Target, Elongin-A: MMRRDQIRAHKRPTPTLVDLCVQKVIHNVRYLGNVGSFDQHMLEQILPHCTADQLMHVEKSTKGRDLSPVTDKLWKKFFEKQFGTNSTDEVIKRMKEKRVSFRWMQLFESLMGK

Starting antibody Fv, numbered sequentially along each chain: VH: EVKLVESEGGLVQPGSSMKFSCTASGFTYSGFWGAWVRQVPGKGLEWVANIFFAGDRIDYLDSLKSRFIISRDNAKNILYLQMSSLKSEDTATYYCARNYLFDGLDYWGQGTTLTVSS VL: DIVMTQSQKFMSTSVGDRVSVTCKASQNVDRFLAWYQQKPGQSPKALIYSALFRDSGVPDRFTGSGSGTDFTLTINNVQSEDLAYFCQQNYSRRLTFGGGTKLEIK

Computed backbone of the complex, before any changes:
């Protein structure tokens, strides 16, 4: 399994080249599509800046890679924002009771879909 | 014990209206989606309508959208199906059911039969 | 809408046999798939939820498998009743059912 080296960060006022690249992608997040080639650390910095619609586009444009290790918690936040804490807690409780595990993107899409 | 009971069916003429109710006991219906499904004798199951927890989201089979109205009374724990401009092709057994995300339709009523005949 | 196809409408079998009922979705429905059993003159009864899991009180001779677009209900030790089995996707709020598969005993 190929391991991606960590991006180095320093306590200094001048951003690194990696920081500048990440900030440029964040500034243009609305144009993101296929992110299959991004390492997980970059995705963790970039994808939280997506709206739900933008993140859905990224999910559907990215082929051959499961983004859920990064995105599932973001989809949970979108679900909670849309349907409230009580509804989110009830879904968690019911998944435990039924011994099932569904991605929050799918639960969000199921309730928001037409 | 979870239970769903549909109101009495009947024989009606084309163009008539009918309203079914579904009374839930053993659980609080407002925590679930309400659903109606129908079955023509000798045929498969056809989803008719869904209604969300507070009644704020409703989906219909497209061919029924102009004639059928699903509603719920959460205080009384009742689901309704109002049917108007009935046609012979609406002849079927109608089932109420509950739904919740990945559960599917885990409890069904016993069914109530509508016959539309001229 | 998502089309659910059960290609075999009738299956001949004998009591005690093992049979497999198949269901195909026109698009990926993940594991949002349920199976129902219907006896003549009765309402459907829930058997399997989330493609894989038996509903409460369902005997372990019923097994669900599959994900995505291809799903199977395996029935061991078939009983002596004429029964119908339906798949249904709940990936969409607009639920759809397969056409059903009826076991013909003997």
């Amino acid at each position: 399994m190929m391991r991606r080296d960590q991006i180095r960060a320093h306590k200094r006022p001048t951003p690194t080249l990696v920081d500048l690249c990440v900030q440029k992608v964040i500034h243009n997040v609305r144009y993101l599509g296929n992110v299959g080639s991004f390492d997980q650390h970059m995705l963790e910095q970039i994808l939280p800046h997506c709206t739900a619609d933008q993140l859905m586009h990224v999910e559907k444009s990215t082929k051959g890679r499961d983004l859920s290790p990064v995105t599932d918690k973001l989809w949970k936040k979108f679900f909670e924002k849309q349907f409230g804490t009580n509804s989110t807690d009830e879904v968690i409780k019911r998944m435990k009771e039924k011994r099932v595990s569904f991605r929050w993107m799918q639960l969000f899409e199921s309730l928001m879909g037409k | 014990e979870v239970k769903l009971v549909e109101s009495e069916g009947g024989l009606v003429q084309p163009g008539s209206s009918m309203k079914f109710s579904c009374t839930a006991s053993g659980f609080t219906y407002s925590g679930f989606w309400g659903a109606w499904v129908r079955q023509v004798p000798g045929k498969g199951l056809e989803w008719v309508a869904n209604i969300f927890f507070a009644g704020d989201r409703i989906d219909y089979l497209d061919s029924l959208k102009s004639r059928f109205i699903i509603s719920r009374d959460n205080a009384k724990n009742i689901l309704y199906l109002q049917m108007s401009s009935l046609k012979s092709e609406d002849t079927a057994t109608y089932y109420c059911a509950r739904n919740y995300l990945f559960d599917g339709l885990d409890y069904w009523g016993q069914g109530t039969t509508l016959t539309v005949s001229s | 809408d998502i089309v659910m196809t059960q290609s075999q409408k009738f299956m001949s079998t004998s009591v005690g046999d093992r049979v497999s009922v198949t269901c195909k979705a026109s698009q990926n429905v993940d594991r949002f798939l349920a199976w129902y059993q219907q006896k003549p003159g009765q309402s459907p009864k829930a058997l399997i939820y989330s493609a894989l899991f038996r509903d409460s009180g369902v005997p372990d001779r019923f097994t669900g498998s599959g994900s995505g677009t291809d799903f199977t209900l395996t029935i061991n030790n078939v009983q002596s009743e004429d029964l119908a089995y339906f798949c249904q996707q709940n990936y969409s709020r607009r639920l759809t059912f397969g056409g059903g598969t009826k076991l013909e005993i003997k």

None of these binders was made or assayed; all structures and binding effects are predictions.

## Heavy Y100→R / heavy D103→Q

With heavy Y100→R / heavy D103→Q, predicted binding gets much worse. Heavy Y100 lay against target R94, and heavy D103 formed salt bridges with target R94 and K98. The variant cannot be placed reliably on the target. Adding a positive charge and removing a negative one beside this basic patch plausibly causes repulsion.

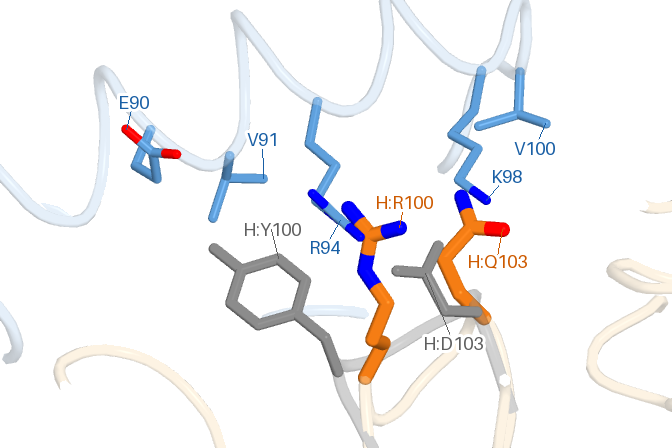
Heavy Y100→R / heavy D103→Q overlaid on the earlier pose, with old side chains gray, new ones orange, and target residues, including R94 and K98, blue. In every panel, a dashed line is a polar contact in that particular model; some don't hold up in repeat predictions, and the text doesn't count them.

## Heavy G31→K / light F53→H

If heavy G31→K / light F53→H is introduced, the prediction is better binding. Heavy G31 had no steady contact, whereas the lysine grazes target E90. Light H53 rests on target V100, as the phenylalanine did. Attraction to the glutamate may help, but such small contact changes explain little. Both mutations are carried forward.

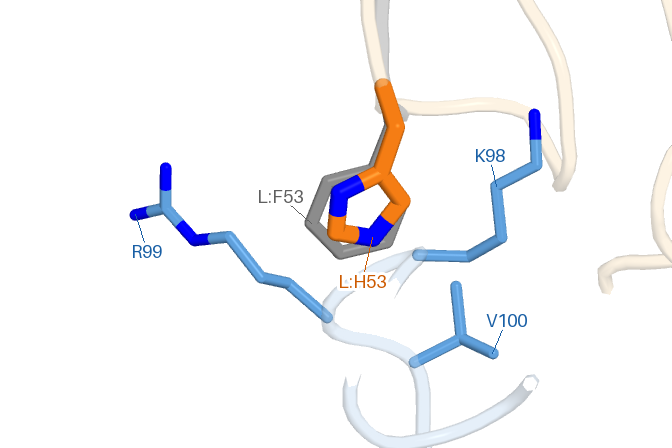
Light F53→H beside target K98, R99 and V100.

## Heavy F102→W / light F32→Y

Heavy F102→W / light F32→Y is expected to impair binding severely. Heavy F102 sits among target R94, M95, K98, V100, F102 and L107, a largely hydrophobic pocket. Tryptophan reaches target V91 but gives up R94 and K98, and heavy F32 also leaves target R94. Light Y32 keeps target F102 and adds Q106. The indole may be too bulky for the pocket, though either mutation could be responsible.

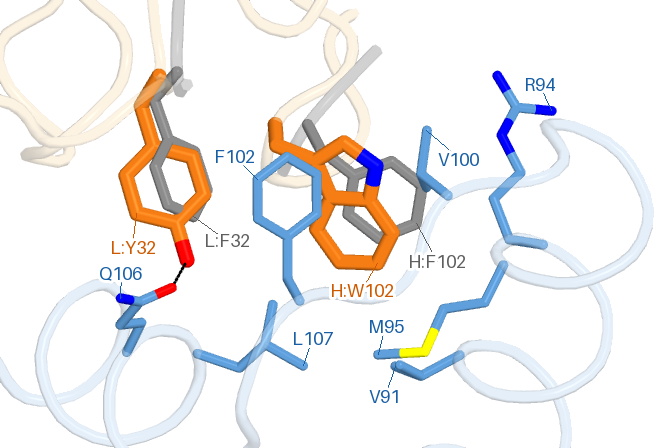
Heavy F102→W / light F32→Y with target V91, M95, F102, Q106 and L107.

## Heavy F52→L / heavy Y100→F

When it comes to heavy F52→L / heavy Y100→F, modelled binding stays about where it was. The smaller heavy L52 loses target L111, while heavy F100 keeps target R94 and adds E90 and V91. Heavy K31 also settles against target E90. Loss and gain may cancel, and the best design so far is unchanged.

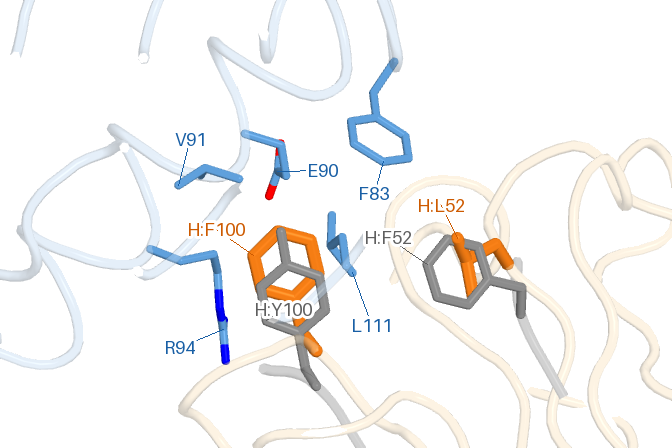
Heavy F52→L / heavy Y100→F with target E90, V91, R94 and L111.

## Heavy R57→W / heavy Y100→K

If heavy R57→W / heavy Y100→K is introduced, the computed verdict is a large impairment. Heavy R57 had skimmed target Q82, F83, L111 and M112, and heavy Y100 had leaned on target R94. No dependable binding arrangement emerges. This again puts a cation at heavy 100 opposite an arginine, a likely problem, although the bulky tryptophan may contribute.

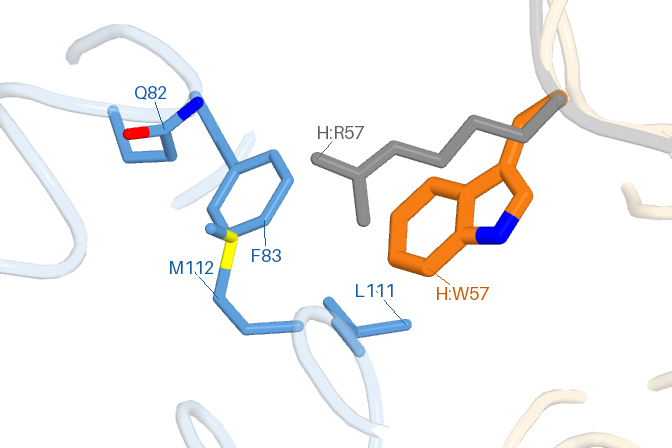
Heavy R57→W overlaid on the earlier pose, near target Q82, F83, L111 and M112.

## Heavy Y100→W / light D30→Y

Heavy Y100→W / light D30→Y is predicted to improve binding greatly. In CDR-H3, heavy W100 covers target V91 as well as R94. In CDR-L1, light 30 trades a hydrogen bond to target Q106 for packing against it. Heavy K31 gains a backbone hydrogen bond to target R94 and light Y91 closes on target S110, while heavy L101 leaves target V91. Broader rings probably suit these helical surfaces, but their separate shares are unknown. Both mutations are kept.

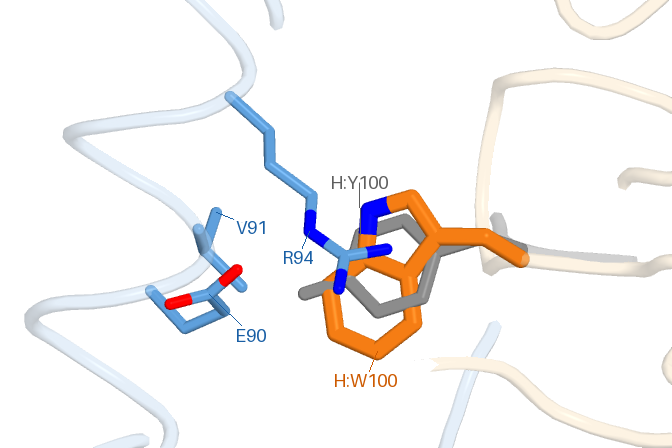
Heavy Y100→W with target E90, V91 and R94.

## Light Y30→R / light S50→T

With light Y30→R / light S50→T, predicted binding falls far below the best design so far. Light 30 exchanges its contact with target Q106 for a salt bridge to E109, and light T50 adds target V100 to F102. However, heavy K31 loses its bond to target R94, heavy F52 leaves target L111, and heavy R98 approaches the like-charged target R94. The salt bridge apparently cannot offset these changes.

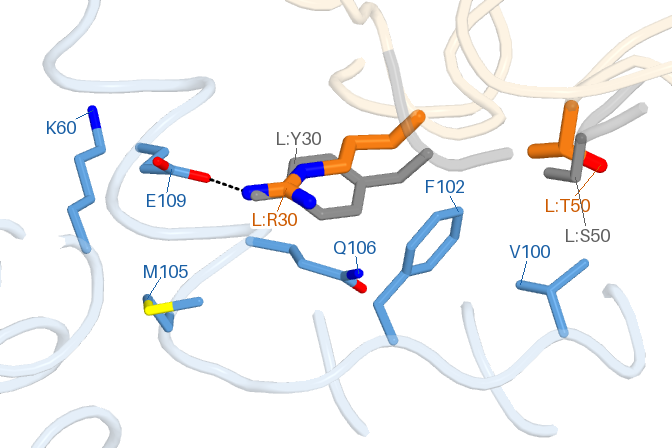
Light Y30→R / light S50→T with target V100, F102, Q106 and E109.

## Heavy F102→I / light R93→Y

If heavy F102→I / light R93→Y is introduced, much weaker binding is expected. Heavy I102 retains target R94, M95 and F102 but no longer reaches K98, V100 or L107. Light Y93 lies against target G113 without the arginine's hydrogen bond to the target L111 backbone. Light F32 picks up target L107, yet an underfilled pocket and the missing bond may both be costly.

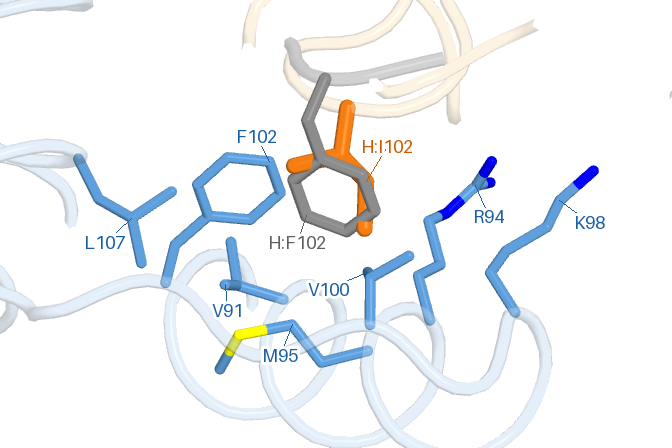
Heavy F102→I among target R94, M95, K98, V100, F102 and L107.

## Heavy D106→P / light Y30→Q

Heavy D106→P / light Y30→Q sharply impairs computed binding. Proline removes the salt bridge from heavy 106 to target K98, although heavy D103 takes it over and heavy L101 regains target V91. Light Q30 only brushes target Q106, and light Y91 loses its packing with target S110. The missing ring, proline's constraint on CDR-H3, or both could account for the drop.

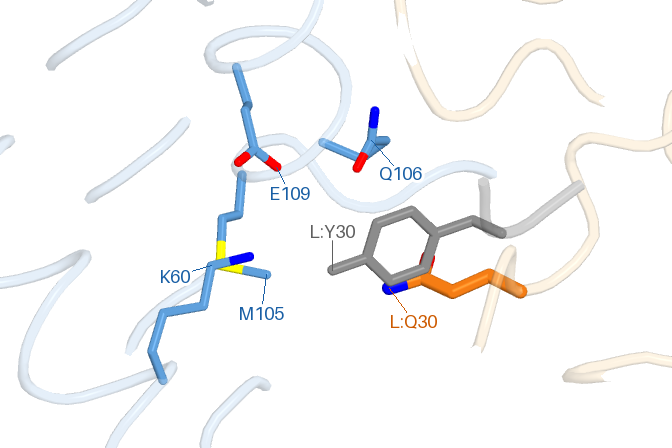
Light Y30→Q near target K60, M105, Q106 and E109.

## Heavy R57→E / light Y30→G

For heavy R57→E / light Y30→G, modelled binding gets far worse. Glutamate cannot donate the hydrogen bond that heavy R57 gave the target L111 backbone, and glycine has no side chain to cover target Q106. Neither keeps a steady contact. The heavy K31 bond to target R94 and the light Y91 packing with target S110 also go, suggesting a wider loosening.

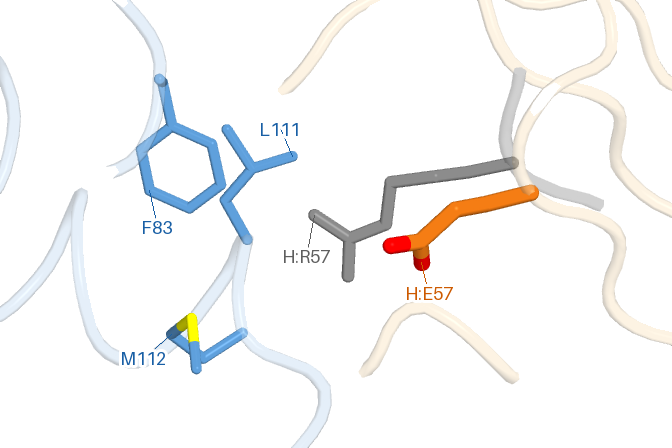
Heavy R57→E near target F83, L111 and M112.

## Heavy F32→L / light R94→S

If heavy F32→L / light R94→S is introduced, the predicted verdict is impairment. Heavy 32 loses its contact with target R94, and light 94 its faint one with target K114. Around target R94, the heavy K31 bond disappears and the like-charged heavy R98 draws near. New contacts, heavy F53 with target F83 and a heavy D106 salt bridge to target R94, seem insufficient compensation.

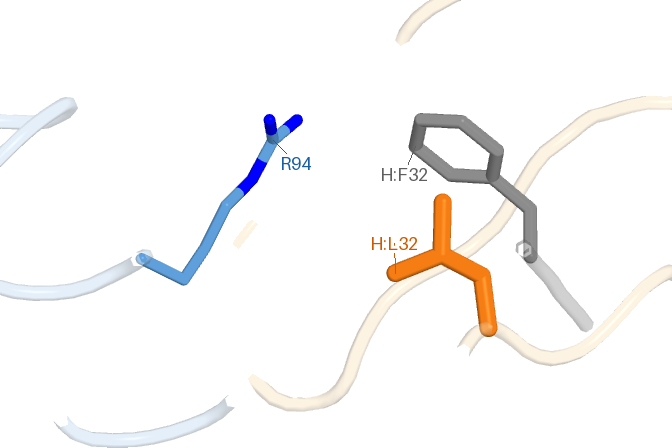
Heavy F32→L beside target R94.

## Heavy L101→I / heavy D103→E

Heavy L101→I / heavy D103→E is expected to make little difference to binding. The longer heavy E103 turns glancing contacts with target R94 and K98 into close ones, including a salt bridge to the arginine. Heavy I101 keeps target L111 but cedes L107 to light F32, and heavy F52 loses target L111. These exchanges may balance, and neither mutation is kept.

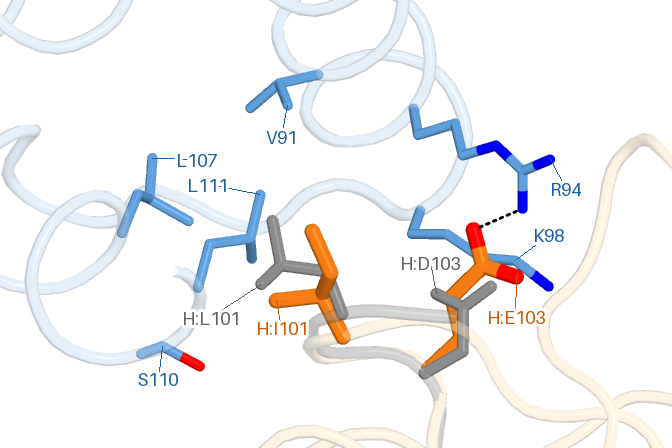
Heavy L101→I / heavy D103→E with target R94, K98, L107 and L111.

## Heavy F32→Y / light Y91→F

When it comes to heavy F32→Y / light Y91→F, predicted binding gets better. Heavy Y32 meets target R94 more lightly than the phenylalanine did. Light F91 loses the hydroxyl's hydrogen bond to target E109, but still lies against E109 and S110 and keeps its backbone bond to the serine. Light Y30 now hydrogen-bonds to target K60 and E109, perhaps because the departing hydroxyl makes room. Both mutations are carried forward.

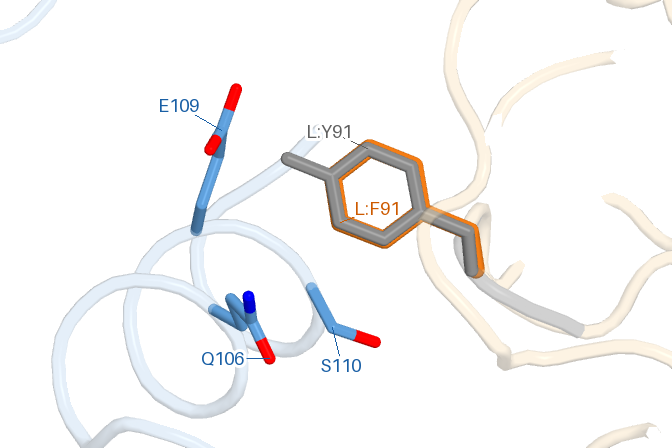
Light Y91→F with target Q106, E109 and S110.

## Heavy W100→Y / light F91→Y

If heavy W100→Y / light F91→Y restores these starting residues, computed binding weakens. Heavy Y100 holds target R94 but loses V91. Light Y91 reclaims its bond to target E109, while light Y30 loses its bonds to target K60 and E109, which fits competition between the tyrosines. Either reversion could outweigh a new salt bridge from heavy D103 to target R94.

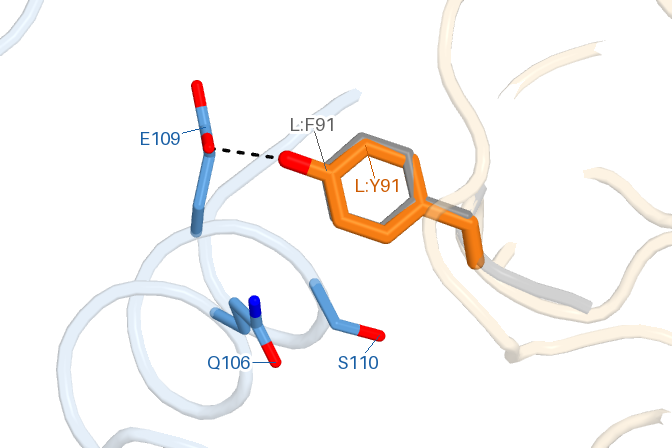
Light F91→Y with target Q106, E109 and S110.

## Heavy K31→S / light Y30→R

Heavy K31→S / light Y30→R is predicted to impair binding greatly. Heavy S31 preserves the backbone hydrogen bond to target R94. Light R30 still rests on target Q106, but a salt bridge to target E109 replaces the hydrogen bonds to K60 and E109. The arginine is the likelier cause, since it lacks the ring and brings positive charge near target K60, but it is not tested alone.

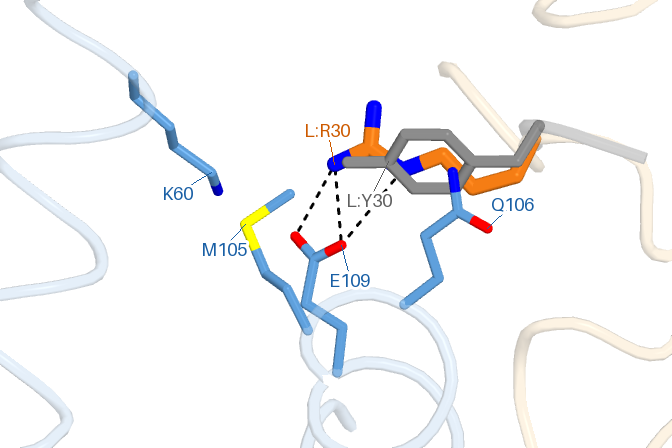
Light Y30→R with target K60, Q106 and E109.

## Light N90→Y / light F91→Y

With light N90→Y / light F91→Y, modelled binding gets worse. Light 90 only skims target S110 with either side chain. Light Y91 again bonds to target E109 as light Y30 loses its bonds to target K60 and E109, supporting the idea of competition. Heavy F102 also slips off target L107, which may add to the cost.

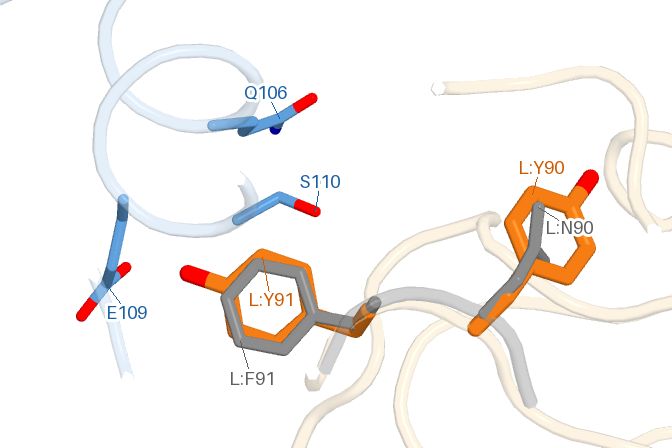
Light N90→Y / light F91→Y with target Q106, E109 and S110.

## The resulting design and the target's preferences

The best design overall carries heavy G31→K / F32→Y / Y100→W and light D30→Y / F53→H / Y91→F. It has a confidently modelled interface and is predicted to bind far better than the start.

Its sequence: VH: EVKLVESEGGLVQPGSSMKFSCTASGFTYSKYWGAWVRQVPGKGLEWVANIFFAGDRIDYLDSLKSRFIISRDNAKNILYLQMSSLKSEDTATYYCARNWLFDGLDYWGQGTTLTVSS VL: DIVMTQSQKFMSTSVGDRVSVTCKASQNVYRFLAWYQQKPGQSPKALIYSALHRDSGVPDRFTGSGSGTDFTLTINNVQSEDLAYFCQQNFSRRLTFGGGTKLEIK

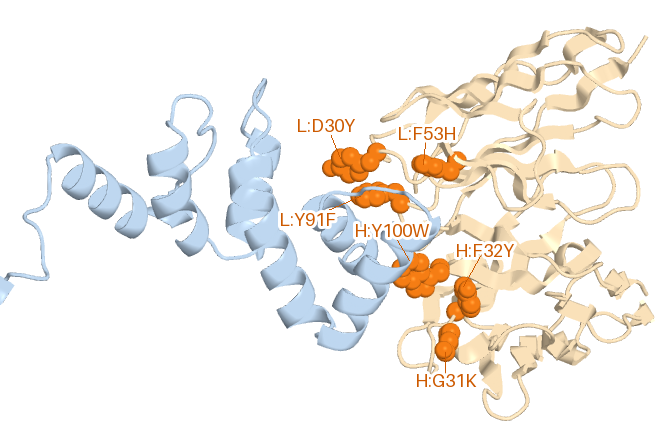
The final complex, with the target pale blue, the binder pale orange, and side chains that differ from the start as orange spheres.

Because the mutations came in pairs, preferences at single positions are inferences. In CDR-H3, the predictions favor phenylalanine at heavy 102 for the pocket around target M95, V100, F102 and L107. They also favor a broad aromatic at heavy 100, preferably tryptophan, over target V91 and R94, and acidic residues at heavy 103 and 106 facing target R94 and K98.

On the light chain, they favor tyrosine at 30 with phenylalanine at 91, so that the tyrosine can cover target Q106 and bond to target K60 and E109. Target L111 is best served by hydrophobic side chains at heavy 33, 52 and 101, with arginines at heavy 57 and light 93 bonding to its backbone.

The predictions argue against a cation at heavy 100, a larger or smaller residue at heavy 102, loss of the ring at light 30 or heavy 32, proline at heavy 106, and removal of the backbone-binding arginines. A new salt bridge is no assurance of better predicted binding when aromatic packing is lost with it.